# Designing an antibody Fv against a Brevundimonas PemK/MazF toxin

The target was a PemK/MazF family toxin from a type II toxin-antitoxin system of Brevundimonas.

Target sequence: MNRGDIITVAVSGDHGKPRPAVVVQADIVQTGTILVCLMTSDTEKTAPYRLLLQPTPSNGLRKPSLVQADKIYPIALARCGEVIGCLDQTERAMLDLHLLFVLGLGVE

Starting Fv: VH: EVQLVESGGNLVQPGGSLRLSCEVSGFTVSDYSMSWVRQAPGQGLEWLSIIMILGNEYYAESVKDRFTISRPDSKNTLYLQMNSLRAEDTGTYFCARSDRTWLSGIDVWGQGTTVTVSS VL: DIQMTQSPSSLSASVGDRVTITCQASQDIRNRLNWYQQKPGKAPKLLIYGANKLQTGVSSKFSGSGSGTHFTLTISSLQPEDIATYYCQQDFRAPRSFGGGTKVEIK

Computed backbone of the complex, before any changes:
Amino acid sequence: MNRGDIITVAVSGDHGKPRPAVVVQADIVQTGTILVCLMTSDTEKTAPYRLLLQPTPSNGLRKPSLVQADKIYPIALARCGEVIGCLDQTERAMLDLHLLFVLGLGVE
Amino acid sequence: EVQLVESGGNLVQPGGSLRLSCEVSGFTVSDYSMSWVRQAPGQGLEWLSIIMILGNEYYAESVKDRFTISRPDSKNTLYLQMNSLRAEDTGTYFCARSDRTWLSGIDVWGQGTTVTVSS
Amino acid sequence: DIQMTQSPSSLSASVGDRVTITCQASQDIRNRLNWYQQKPGKAPKLLIYGANKLQTGVSSKFSGSGSGTHFTLTISSLQPEDIATYYCQQDFRAPRSFGGGTKVEIK
């Protein structure tokens, strides 16, 4: 798994059903868990810290989805499922800006 | 015990249709990514299609728009609907289950069902 | 699409020989490479996943290595039961393409 991959994850309290998430952890950081941003297809939950993505062949999404930069979770590797796609260059750049905003790292 | 059993292989004329079934036991079909792989007589393995855990469907170009993968919730069965069959579709068709981890090796195979397309 | 090229297409070796099979991807697939063994008239069997991880229940005489575009499967000591065709497969992107196979025989 690499940063920018869209994967399935099992999150506690979600009945064990897999959910899409974006890997946000730097590739060189290896800790036995992976930091992800959860995604939702409930696109009415917009916010300055949530990135709307459209389905593309490369990102593997089936419908418009929000990457929730405010919902960063460490997920055990055993709870990570298949890679369904990855962010393209533009999508990754936009997510980086949302993460900088959420984490208060020197912009806006 | 985990098992995959394919059925529905038959002799079919060019242009015909056929539906393959893969009955699954020992797990819930919707909890895994499921694939169809075929092998022409004396030839190598050819990846055909996958339905992923979240429902994404992908197809090899050779079968796109002719074949449809499905797994209806009520049946614990994987299907491959094959339309507009051609002679080059002749072969053994395997049902395949991928591991649920991020390393997605095919850890369970069926024994295959044979499709012959000839006039 | 990602093309997978195996070499050699066939080989003969003596019992006890170390056998190496190679697989090359047309683009970077990271470690997303699997190896399968198929005996005549049988379904394939997973040997190695994630380029170098041994599947449960598979003999440790099989090992895998490589990353990126170049990968190898090694059989440390060839035995009659290892007569089979071996396939690599990438699972980085659909179509999750297979290599053309390597038929292994005993001299």
């Amino acid at each position: 798994m690499n940063r920018g991959d869209i994967i399935t994850v099992a999150v506690s309290g979600d009945h064990g059903k897999p959910r899409p998430a974006v890997v946000v952890q730097a590739d060189i950081v290896q800790t036995g868990t992976i930091l992800v941003c959860l995604m939702t297809s409930d696109t009415e939950k917009t916010a300055p810290y949530r990135l709307l993505l459209q389905p593309t062949p490369s990102n593997g999404l089936r419908k418009p989805s929000l990457v929730q930069a405010d919902k960063i979770y460490p997920i055990a590797l055993a709870r990570c499922g298949e890679v369904i796609g990855c962010l393209d260059q533009t999508e990754r750049a936009m997510l980086d800006l949302h993460l900088l905003f959420v984490l208060g790292l020197g912009v806006e | 015990e985990v098992q995959l059993v394919e059925s529905g292989g038959n002799l079919v004329q060019p242009g015909g249709s056929l539906r393959l079934s893969c009955e699954v036991s020992g797990f819930t079909v919707s909890d895994y990514s499921m694939s169809w792989v075929r092998q022409a007589p004396g030839q190598g393995l050819e990846w055909l299609s996958i339905i992923m855990i979240l429902g994404n469907e992908y197809y090899a170009e050779s079968v796109k728009d002719r074949f449809t993968i499905s797994r209806p919730d009520s049946k614990n069965t994987l299907y491959l609907q094959m339309n507009s069959l051609r002679a080059e579709d002749t072969g053994t068709y395997f049902c395949a289950r991928s591991d649920r981890t991020w390393l997605s090796g095919i850890d369970v195979w069926g024994q295959g069902t044979t499709v012959t397309v000839s006039s | 699409d990602i093309q997978m090229t195996q070499s050699p297409s066939s080989l003969s070796a003596s019992v006890g020989d170390r056998v190496t099979i190679t697989c090359q991807a047309s683009q970077d697939i990271r470690n997303r490479l699997n190896w399968y063994q198929q005996k005549p008239g049988k379904a394939p069997k997973l040997l190695i996943y994630g380029a170098n991880k041994l599947q449960t229940g598979v003999s440790s005489k099989f090992s895998g290595s490589g990353s990126g575009t170049h990968f190898t499967l090694t059989i440390s000591s060839l035995q009659p039961e290892d007569i089979a065709t071996y396939y690599c497969q990438q699972d980085f992107r659909a179509p999750r393409s297979f290599g053309g196979g390597t038929k292994v025989e005993i001299k």

The site on the target combined strand residues (D5, T8, P20 and I84 to C86), the helical L77, and loops carrying M1, N2, P18, D27, Q30, P57 to G60, R62 and C80 to V83. All structures and binding changes here were computational predictions rather than observations.

HC and LC denote the binder's heavy and light chains, each numbered sequentially rather than by an antibody scheme. Each candidate was built on and compared with the parent, the best design up to that point. The first parent was the starting Fv, which had no reliably predicted position on the toxin.

## Candidate 1: HC I53R + LC R93D

HC I53R put a positive charge in CDR-H2, and LC R93D reversed one in CDR-L3. Neither original residue had an assignable target contact.

Applied to the parent, the pair was predicted to disfavor binding and was dropped. The placement of the Fv remained uncertain, so contacts could not explain the loss or single out either charge change.

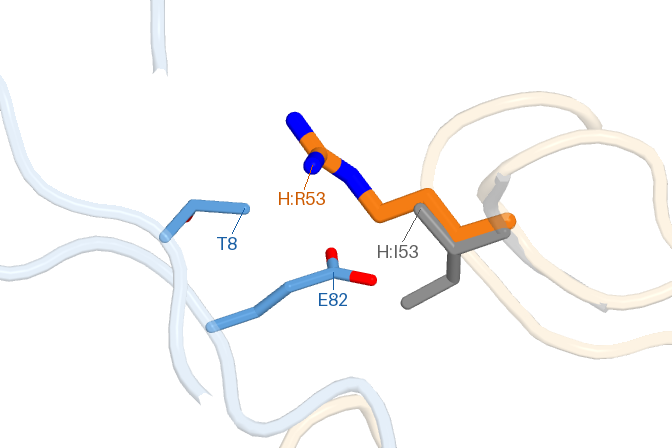
HC I53R near target T8 and E82, with the parent overlaid on the candidate's pose; close-ups show old side chains in gray, new ones in orange and target residues in blue. These views use one predicted model apiece and draw its polar contacts as dashes; the discussion ignores those that don't recur across predictions.

## Candidate 2: HC M52F

This mutation replaced a flexible methionine in CDR-H2 with a rigid aromatic ring. What HC M52 touched was unknown.

Put simply, the Fv was expected to hold the target less tightly, and the parent stayed. The ring alone did not produce a dependable binding mode.

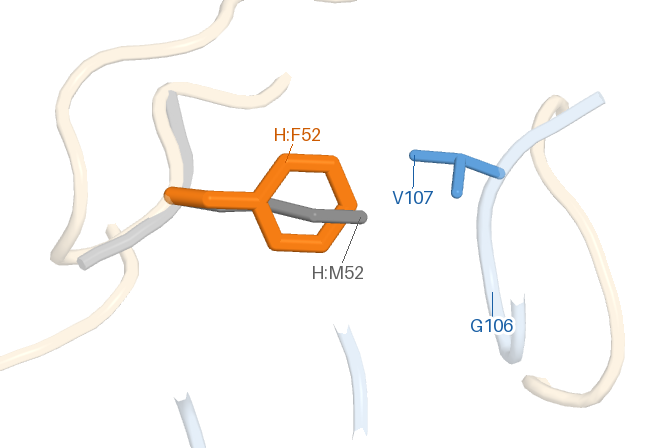
HC M52F with target G106 and V107, the parent overlaid on the candidate's pose.

## Candidate 3: LC R32Y

LC R32, in CDR-L1, had no established partner on the toxin. Tyrosine removed its charge and offered a ring and a hydroxyl instead.

Under this mutation, predicted binding was worse, and it was not kept. The complex was still too poorly defined to suggest why.

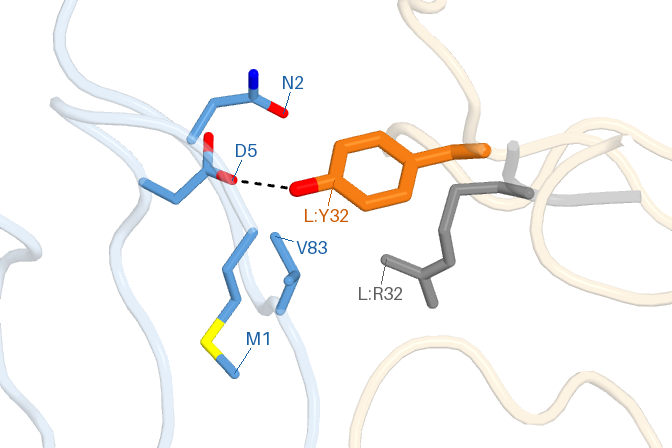
LC R32Y with target M1, N2, D5 and V83.

## Candidate 4: HC L54I

Isoleucine kept this CDR-H2 position hydrophobic but moved the side-chain branch closer to the backbone. The leucine's contacts were undetermined.

The computed effect on binding was negative, so leucine remained. No trustworthy interface emerged to show whether the altered shape was responsible.

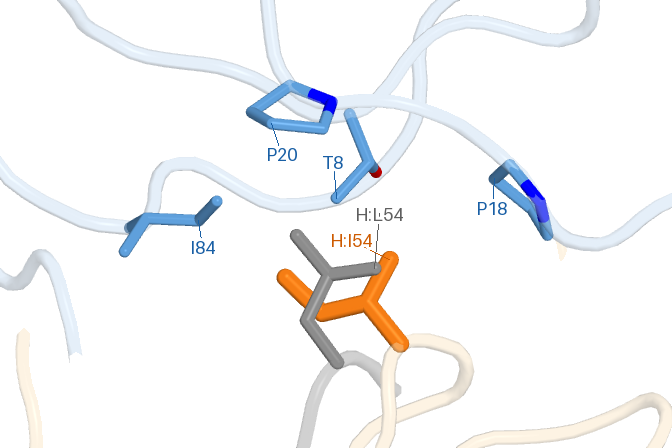
HC L54I with target T8, P18, P20 and I84.

## Candidate 5: HC I53Y + HC L54M

Adjacent branched residues in CDR-H2, neither with known target contacts, became a larger aromatic residue and an unbranched one.

The double mutant was classified as affinity-reducing in the prediction and was set aside. Its position on the toxin was unresolved, leaving no structural explanation.

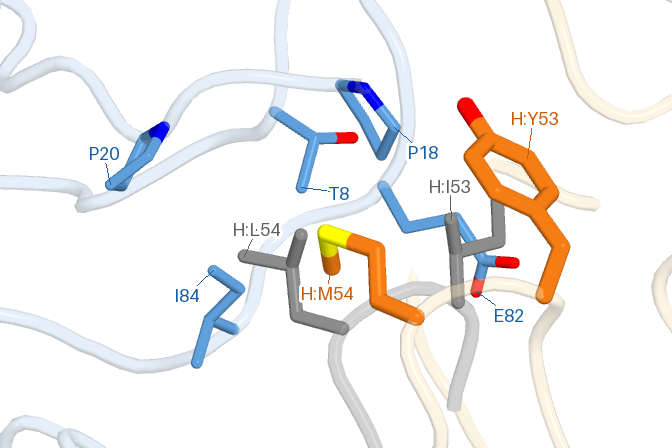
HC I53Y + HC L54M with target T8, P18, P20, E82 and I84.

## Candidate 6: LC R32S + LC R93K

A CDR-L1 arginine became a small polar serine, while a CDR-L3 arginine kept its charge as lysine. Neither arginine had a defined contact.

The pair counted as a predicted loser for binding, and the starting Fv remained the parent. Again there was no credible complex to interpret.

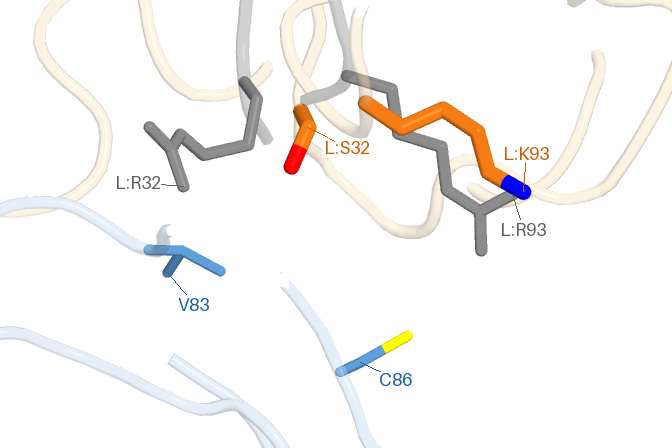
LC R32S + LC R93K with target V83 and C86.

## Candidate 7: HC M52F + HC W102Y + LC R93P

This candidate combined the CDR-H2 phenylalanine with a smaller aromatic residue in CDR-H3 and a proline in CDR-L3. None of the replaced residues had an identifiable partner.

Together, the mutations were predicted to favor binding, and the candidate became the parent. A defined interface appeared. HC F52 lay against target E82 and I84, and LC P93 against target G85. HC Y102 rested on target M1 and C80, with a hydrogen bond between its main chain and that of C80.

All three met the target's C80 to G85 stretch, suggesting that they helped seat the Fv across it. No single mutation could be credited, and HC M52F had been unfavorable alone.

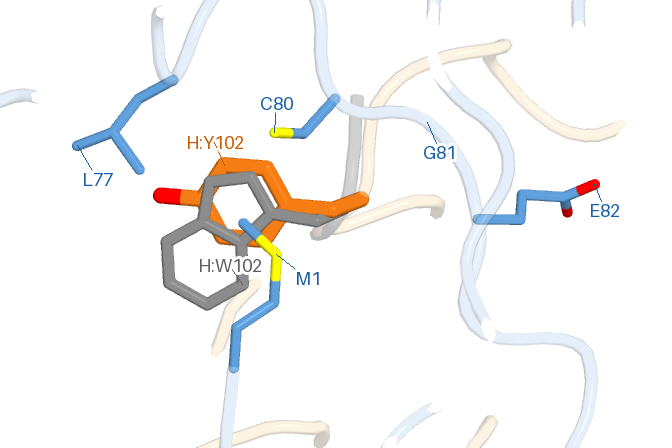
HC W102Y with target M1, L77, C80, G81 and E82.

## Candidate 8: LC F92L

LC F92, in CDR-L3, made no persistent contact with the toxin. Leucine kept the position hydrophobic with less bulk.

The smaller residue made the Fv stick more tightly in the model and was carried forward. LC L92 also lacked a lasting contact, but the heavy chain's interactions shifted. HC L54 gained packing against target I84, HC N56 hydrogen-bonded to the I84 backbone, and HC R100 formed a main-chain hydrogen bond with target E82. The bond between HC Y102 and target C80 was lost.

The benefit was probably indirect: removing the ring may have let the loops settle differently.

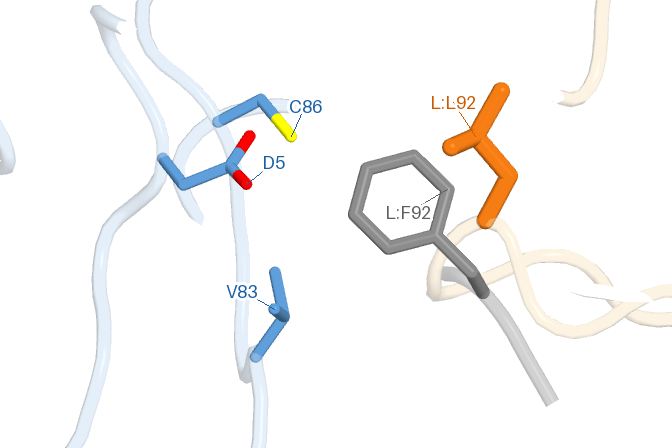
LC F92L with target D5, V83 and C86.

## Candidate 9: HC F52Y + HC Y58R

Both mutations were in CDR-H2. HC F52 had rested against target E82 and I84. HC Y58 had touched target G60 and hydrogen-bonded to the backbone at P57, G60 and I84.

With these substitutions, modelled binding was worse, and the parent was retained. HC Y52 preserved the phenylalanine's contacts, but HC R58 reached only target P57, through packing and a bond to its backbone. HC L54 and HC N56 also lost their hold on target I84.

The contacts pointed toward position 58, where a flexible arginine seemed unable to bridge target segments as tyrosine had. A cost from the new hydroxyl at 52 could not be excluded.

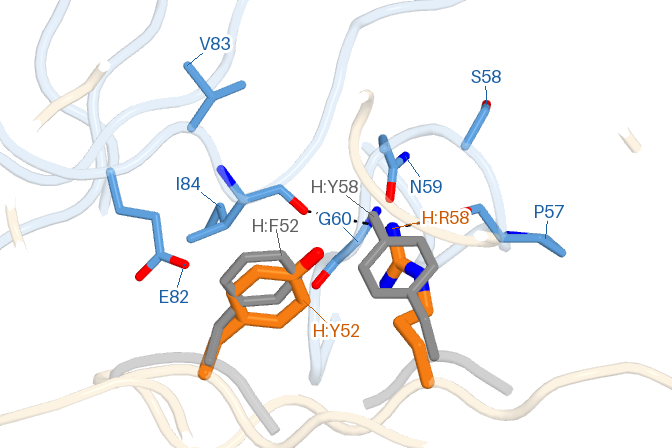
HC F52Y + HC Y58R with target P57 to G60 and E82 to I84.

## Candidate 10: HC S33G + HC Y102N

HC S33, in CDR-H1, had hydrogen-bonded to target E82. HC Y102 had lain against target M1 and V83 and bonded to the M1 backbone. Both replacements were smaller.

The predicted effect was strongly negative, and the candidate was discarded. The Fv no longer had a well-defined placement. Glycine had no hydroxyl to offer the target's glutamate, and asparagine lacked a broad face for nonpolar packing; either loss could have mattered.

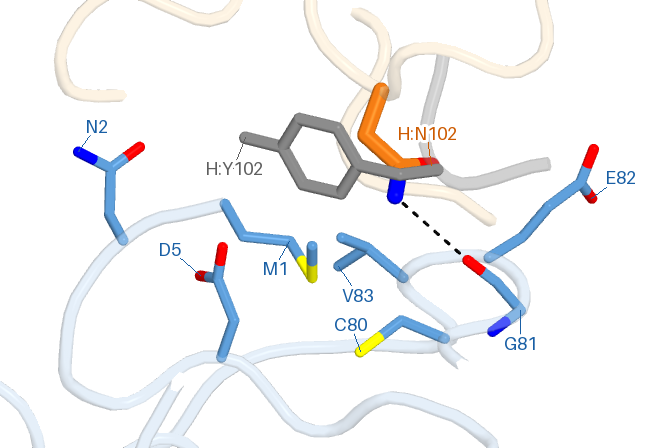
HC Y102N with target M1, N2, D5 and C80 to V83.

## Candidate 11: HC L54W + HC Y102I + LC R30Y

HC L54 had sat among target T8, P18, P20 and I84, while HC Y102 engaged target M1 and V83. LC R30, in CDR-L1, had formed a salt bridge with target D5 and both packed against and hydrogen-bonded to target N2.

The prediction classed this mutant as sharply affinity-reducing, and it was not adopted. No reliable interface survived. Tryptophan may have crowded the leucine's patch, isoleucine lacked tyrosine's reach and hydroxyl, and LC Y30 could not form a salt bridge. These possible costs could not be separated.

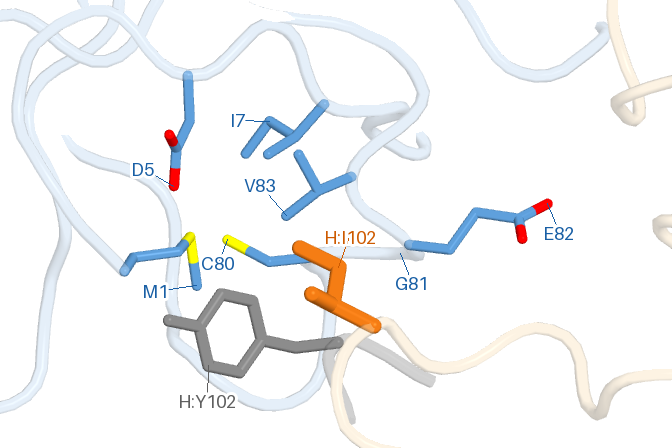
HC Y102I, overlaid on the parent's pose, with target M1, D5, I7 and C80 to V83.

## Candidate 12: HC I53R + HC L54F + HC Y102K

HC I53 had touched target T8 and P18, sharing that surface with HC L54, which also reached P20 and I84. HC Y102 had covered target M1 and V83. The mutations introduced positive charges at 53 and 102 and a ring at 54.

This combination was a heavy loser in predicted binding, so the parent stood. The binding mode became uncertain. Charged side chains plausibly suited these largely nonpolar surfaces poorly, though the phenylalanine's bulk may also have contributed.

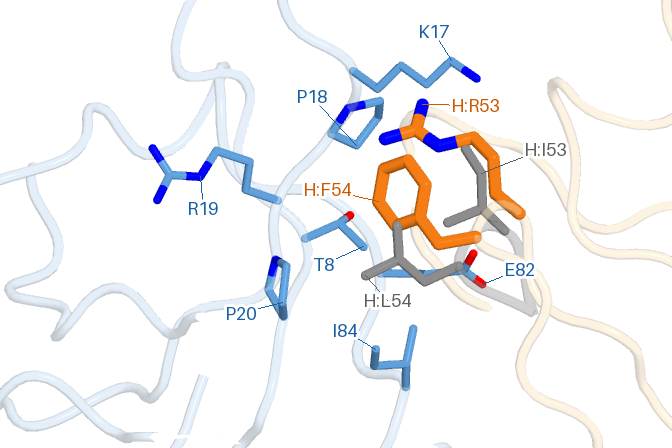
HC I53R + HC L54F, overlaid on the parent's pose, with target T8, K17 to P20, E82 and I84.

## Candidate 13: HC D99P + HC R100N

These neighboring CDR-H3 mutations removed opposite charges. HC D99 had only grazed target E82, while HC R100 had bonded to it main chain to main chain.

Applied to the parent, they favored binding in the calculation and were both kept. HC P99 still only brushed E82. HC N100 hydrogen-bonded to target T8 and the E82 backbone and nestled against G81, while HC Y102 gained a main-chain bond with target G81. In exchange, HC L54 and HC N56 lost contact with target I84, and HC N56 stopped packing against target G60.

The short amide appeared well suited to nearby polar groups. Proline may also have stiffened the loop and removed an acid from beside target E82, but neither mutation was tested alone.

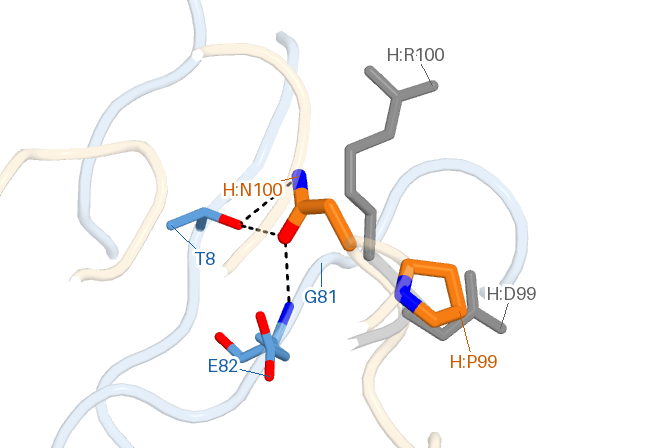
HC D99P + HC R100N with target T8, G81 and E82.

## Candidate 14: HC L54M + HC N56L

In this parent, HC L54 contacted target T8, P18, R19 and P20. HC N56, also in CDR-H2, bonded to the target G60 backbone and leaned on R62.

The pair was predicted to make the Fv grip far less tightly and was rejected. HC M54 touched target T8, P18 and I84 but no longer R19 or P20. HC L56 made only glancing contact with target R62 and I84, and HC Y58 lost its bond to the I84 backbone.

Leucine's side chain could not replace the asparagine's hydrogen bonding, a likely cost beside exposed target backbone. Methionine may also have fitted less well.

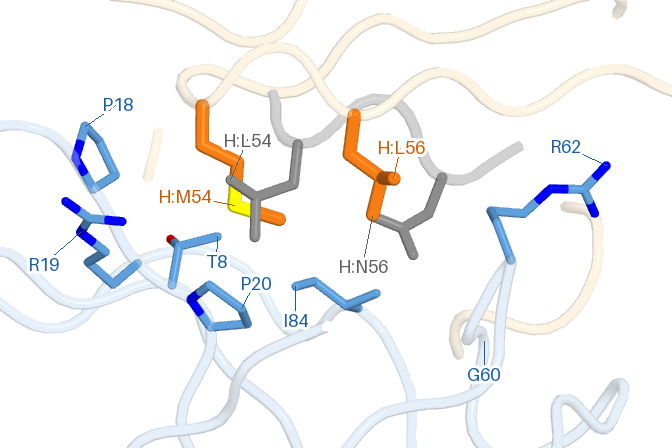
HC L54M + HC N56L with target T8, P18 to P20, G60, R62 and I84.

## Candidate 15: LC R32Y + LC P93R

This candidate revisited the CDR-L1 tyrosine and restored the original CDR-L3 arginine. LC R32 had touched target V83, and LC P93 had lain along target V83, I84 and G85.

Under these mutations, predicted binding was better, and the candidate became the parent. LC Y32 packed against target M1 and hydrogen-bonded to its backbone, while LC R93 formed a salt bridge with target D5. HC Y102 gained contact with target L77. HC N56 traded its G60 hydrogen bond and R62 contact for packing against G60 and a bond to the I84 backbone, and HC L54 lost target P18.

The pair apparently moved a positive charge from a nonpolar neighbor to an acidic one and supplied a ring for the methionine. Both residues had been present in candidate 3, which fared poorly, so their value probably depended on the other mutations acquired since.

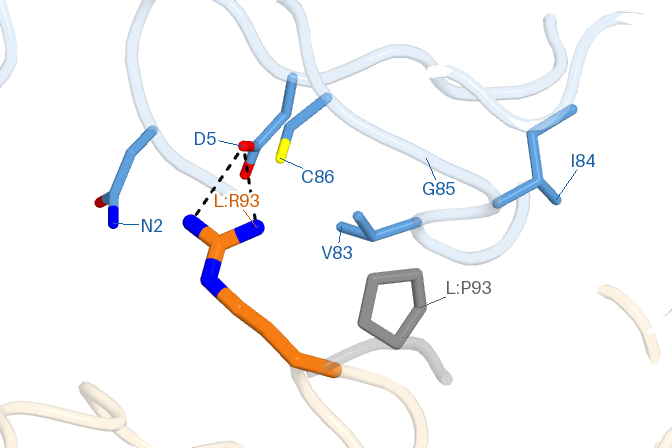
LC P93R with target N2, D5 and V83 to C86.

## Candidate 16: HC S98T + LC I29V + LC D91N

These conservative mutations fell in CDR-H3, CDR-L1 and CDR-L3, respectively. None of the original residues touched the target consistently.

The computed effect was about neutral, and the parent was kept. HC T98 just reached target E82, while LC V29 and LC N91 made no stable contact. Elsewhere, HC L54 regained target P18, HC N56 bonded to the target G60 backbone in place of its previous G60 and I84 contacts, and LC R30 exchanged its hydrogen bond to target N2 for packing. These shifts may have roughly cancelled.

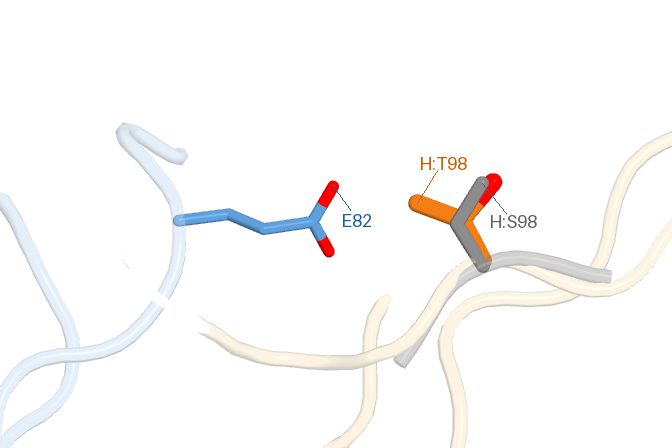
HC S98T with target E82.

## The resulting design

Candidate 15 was the best overall, with a confidently modelled interface and far better predicted binding than the starting Fv. It carried HC M52F + HC D99P + HC R100N + HC W102Y + LC R32Y + LC F92L, with LC position 93 back to arginine.

Final Fv: VH: EVQLVESGGNLVQPGGSLRLSCEVSGFTVSDYSMSWVRQAPGQGLEWLSIIFILGNEYYAESVKDRFTISRPDSKNTLYLQMNSLRAEDTGTYFCARSPNTYLSGIDVWGQGTTVTVSS VL: DIQMTQSPSSLSASVGDRVTITCQASQDIRNYLNWYQQKPGKAPKLLIYGANKLQTGVSSKFSGSGSGTHFTLTISSLQPEDIATYYCQQDLRAPRSFGGGTKVEIK

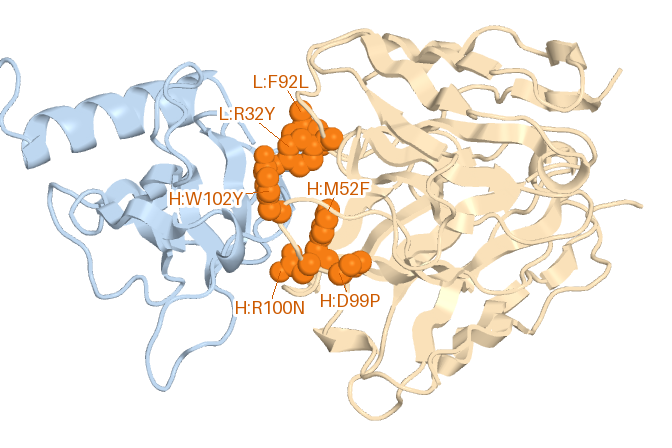
The final complex, with the target in pale blue, the binder in pale orange and side chains that differ from the start as orange spheres.

## What the predictions favored for this target

The interface centered on target C80 to I84. The predictions favored surrounding target E82 with a hydroxyl at HC S33, a positive charge at LC R96 and a short amide at HC N100, which bonded to its backbone and to target T8. HC F52 supplied a ring against target E82 and I84, while HC N56 and HC Y58 provided hydrogen bonds to the I84 backbone.

On one flank, the branched hydrophobic residues HC I53 and HC L54 covered target T8, P18 and P20. On the other, tyrosines at HC 102 and LC 32 met target M1, with HC Y102 also reaching L77 and C80. Arginines suited the nearby acids: LC R93 paired with target D5, and LC R30 with target D27 while also bonding to N2. At LC 92, which made no steady contact, leucine was preferred to phenylalanine.

The predictions argued against replacing HC Y102 with a nonaromatic residue, altering HC I53 or HC L54, or giving up the polar contacts of HC S33, HC N56, HC Y58 and LC R30. Most of that evidence came from combined mutations, so it did not establish the cost of each one. Context also mattered: HC M52F and LC R32Y were each predicted to hurt the starting Fv alone, yet both belonged to the best design.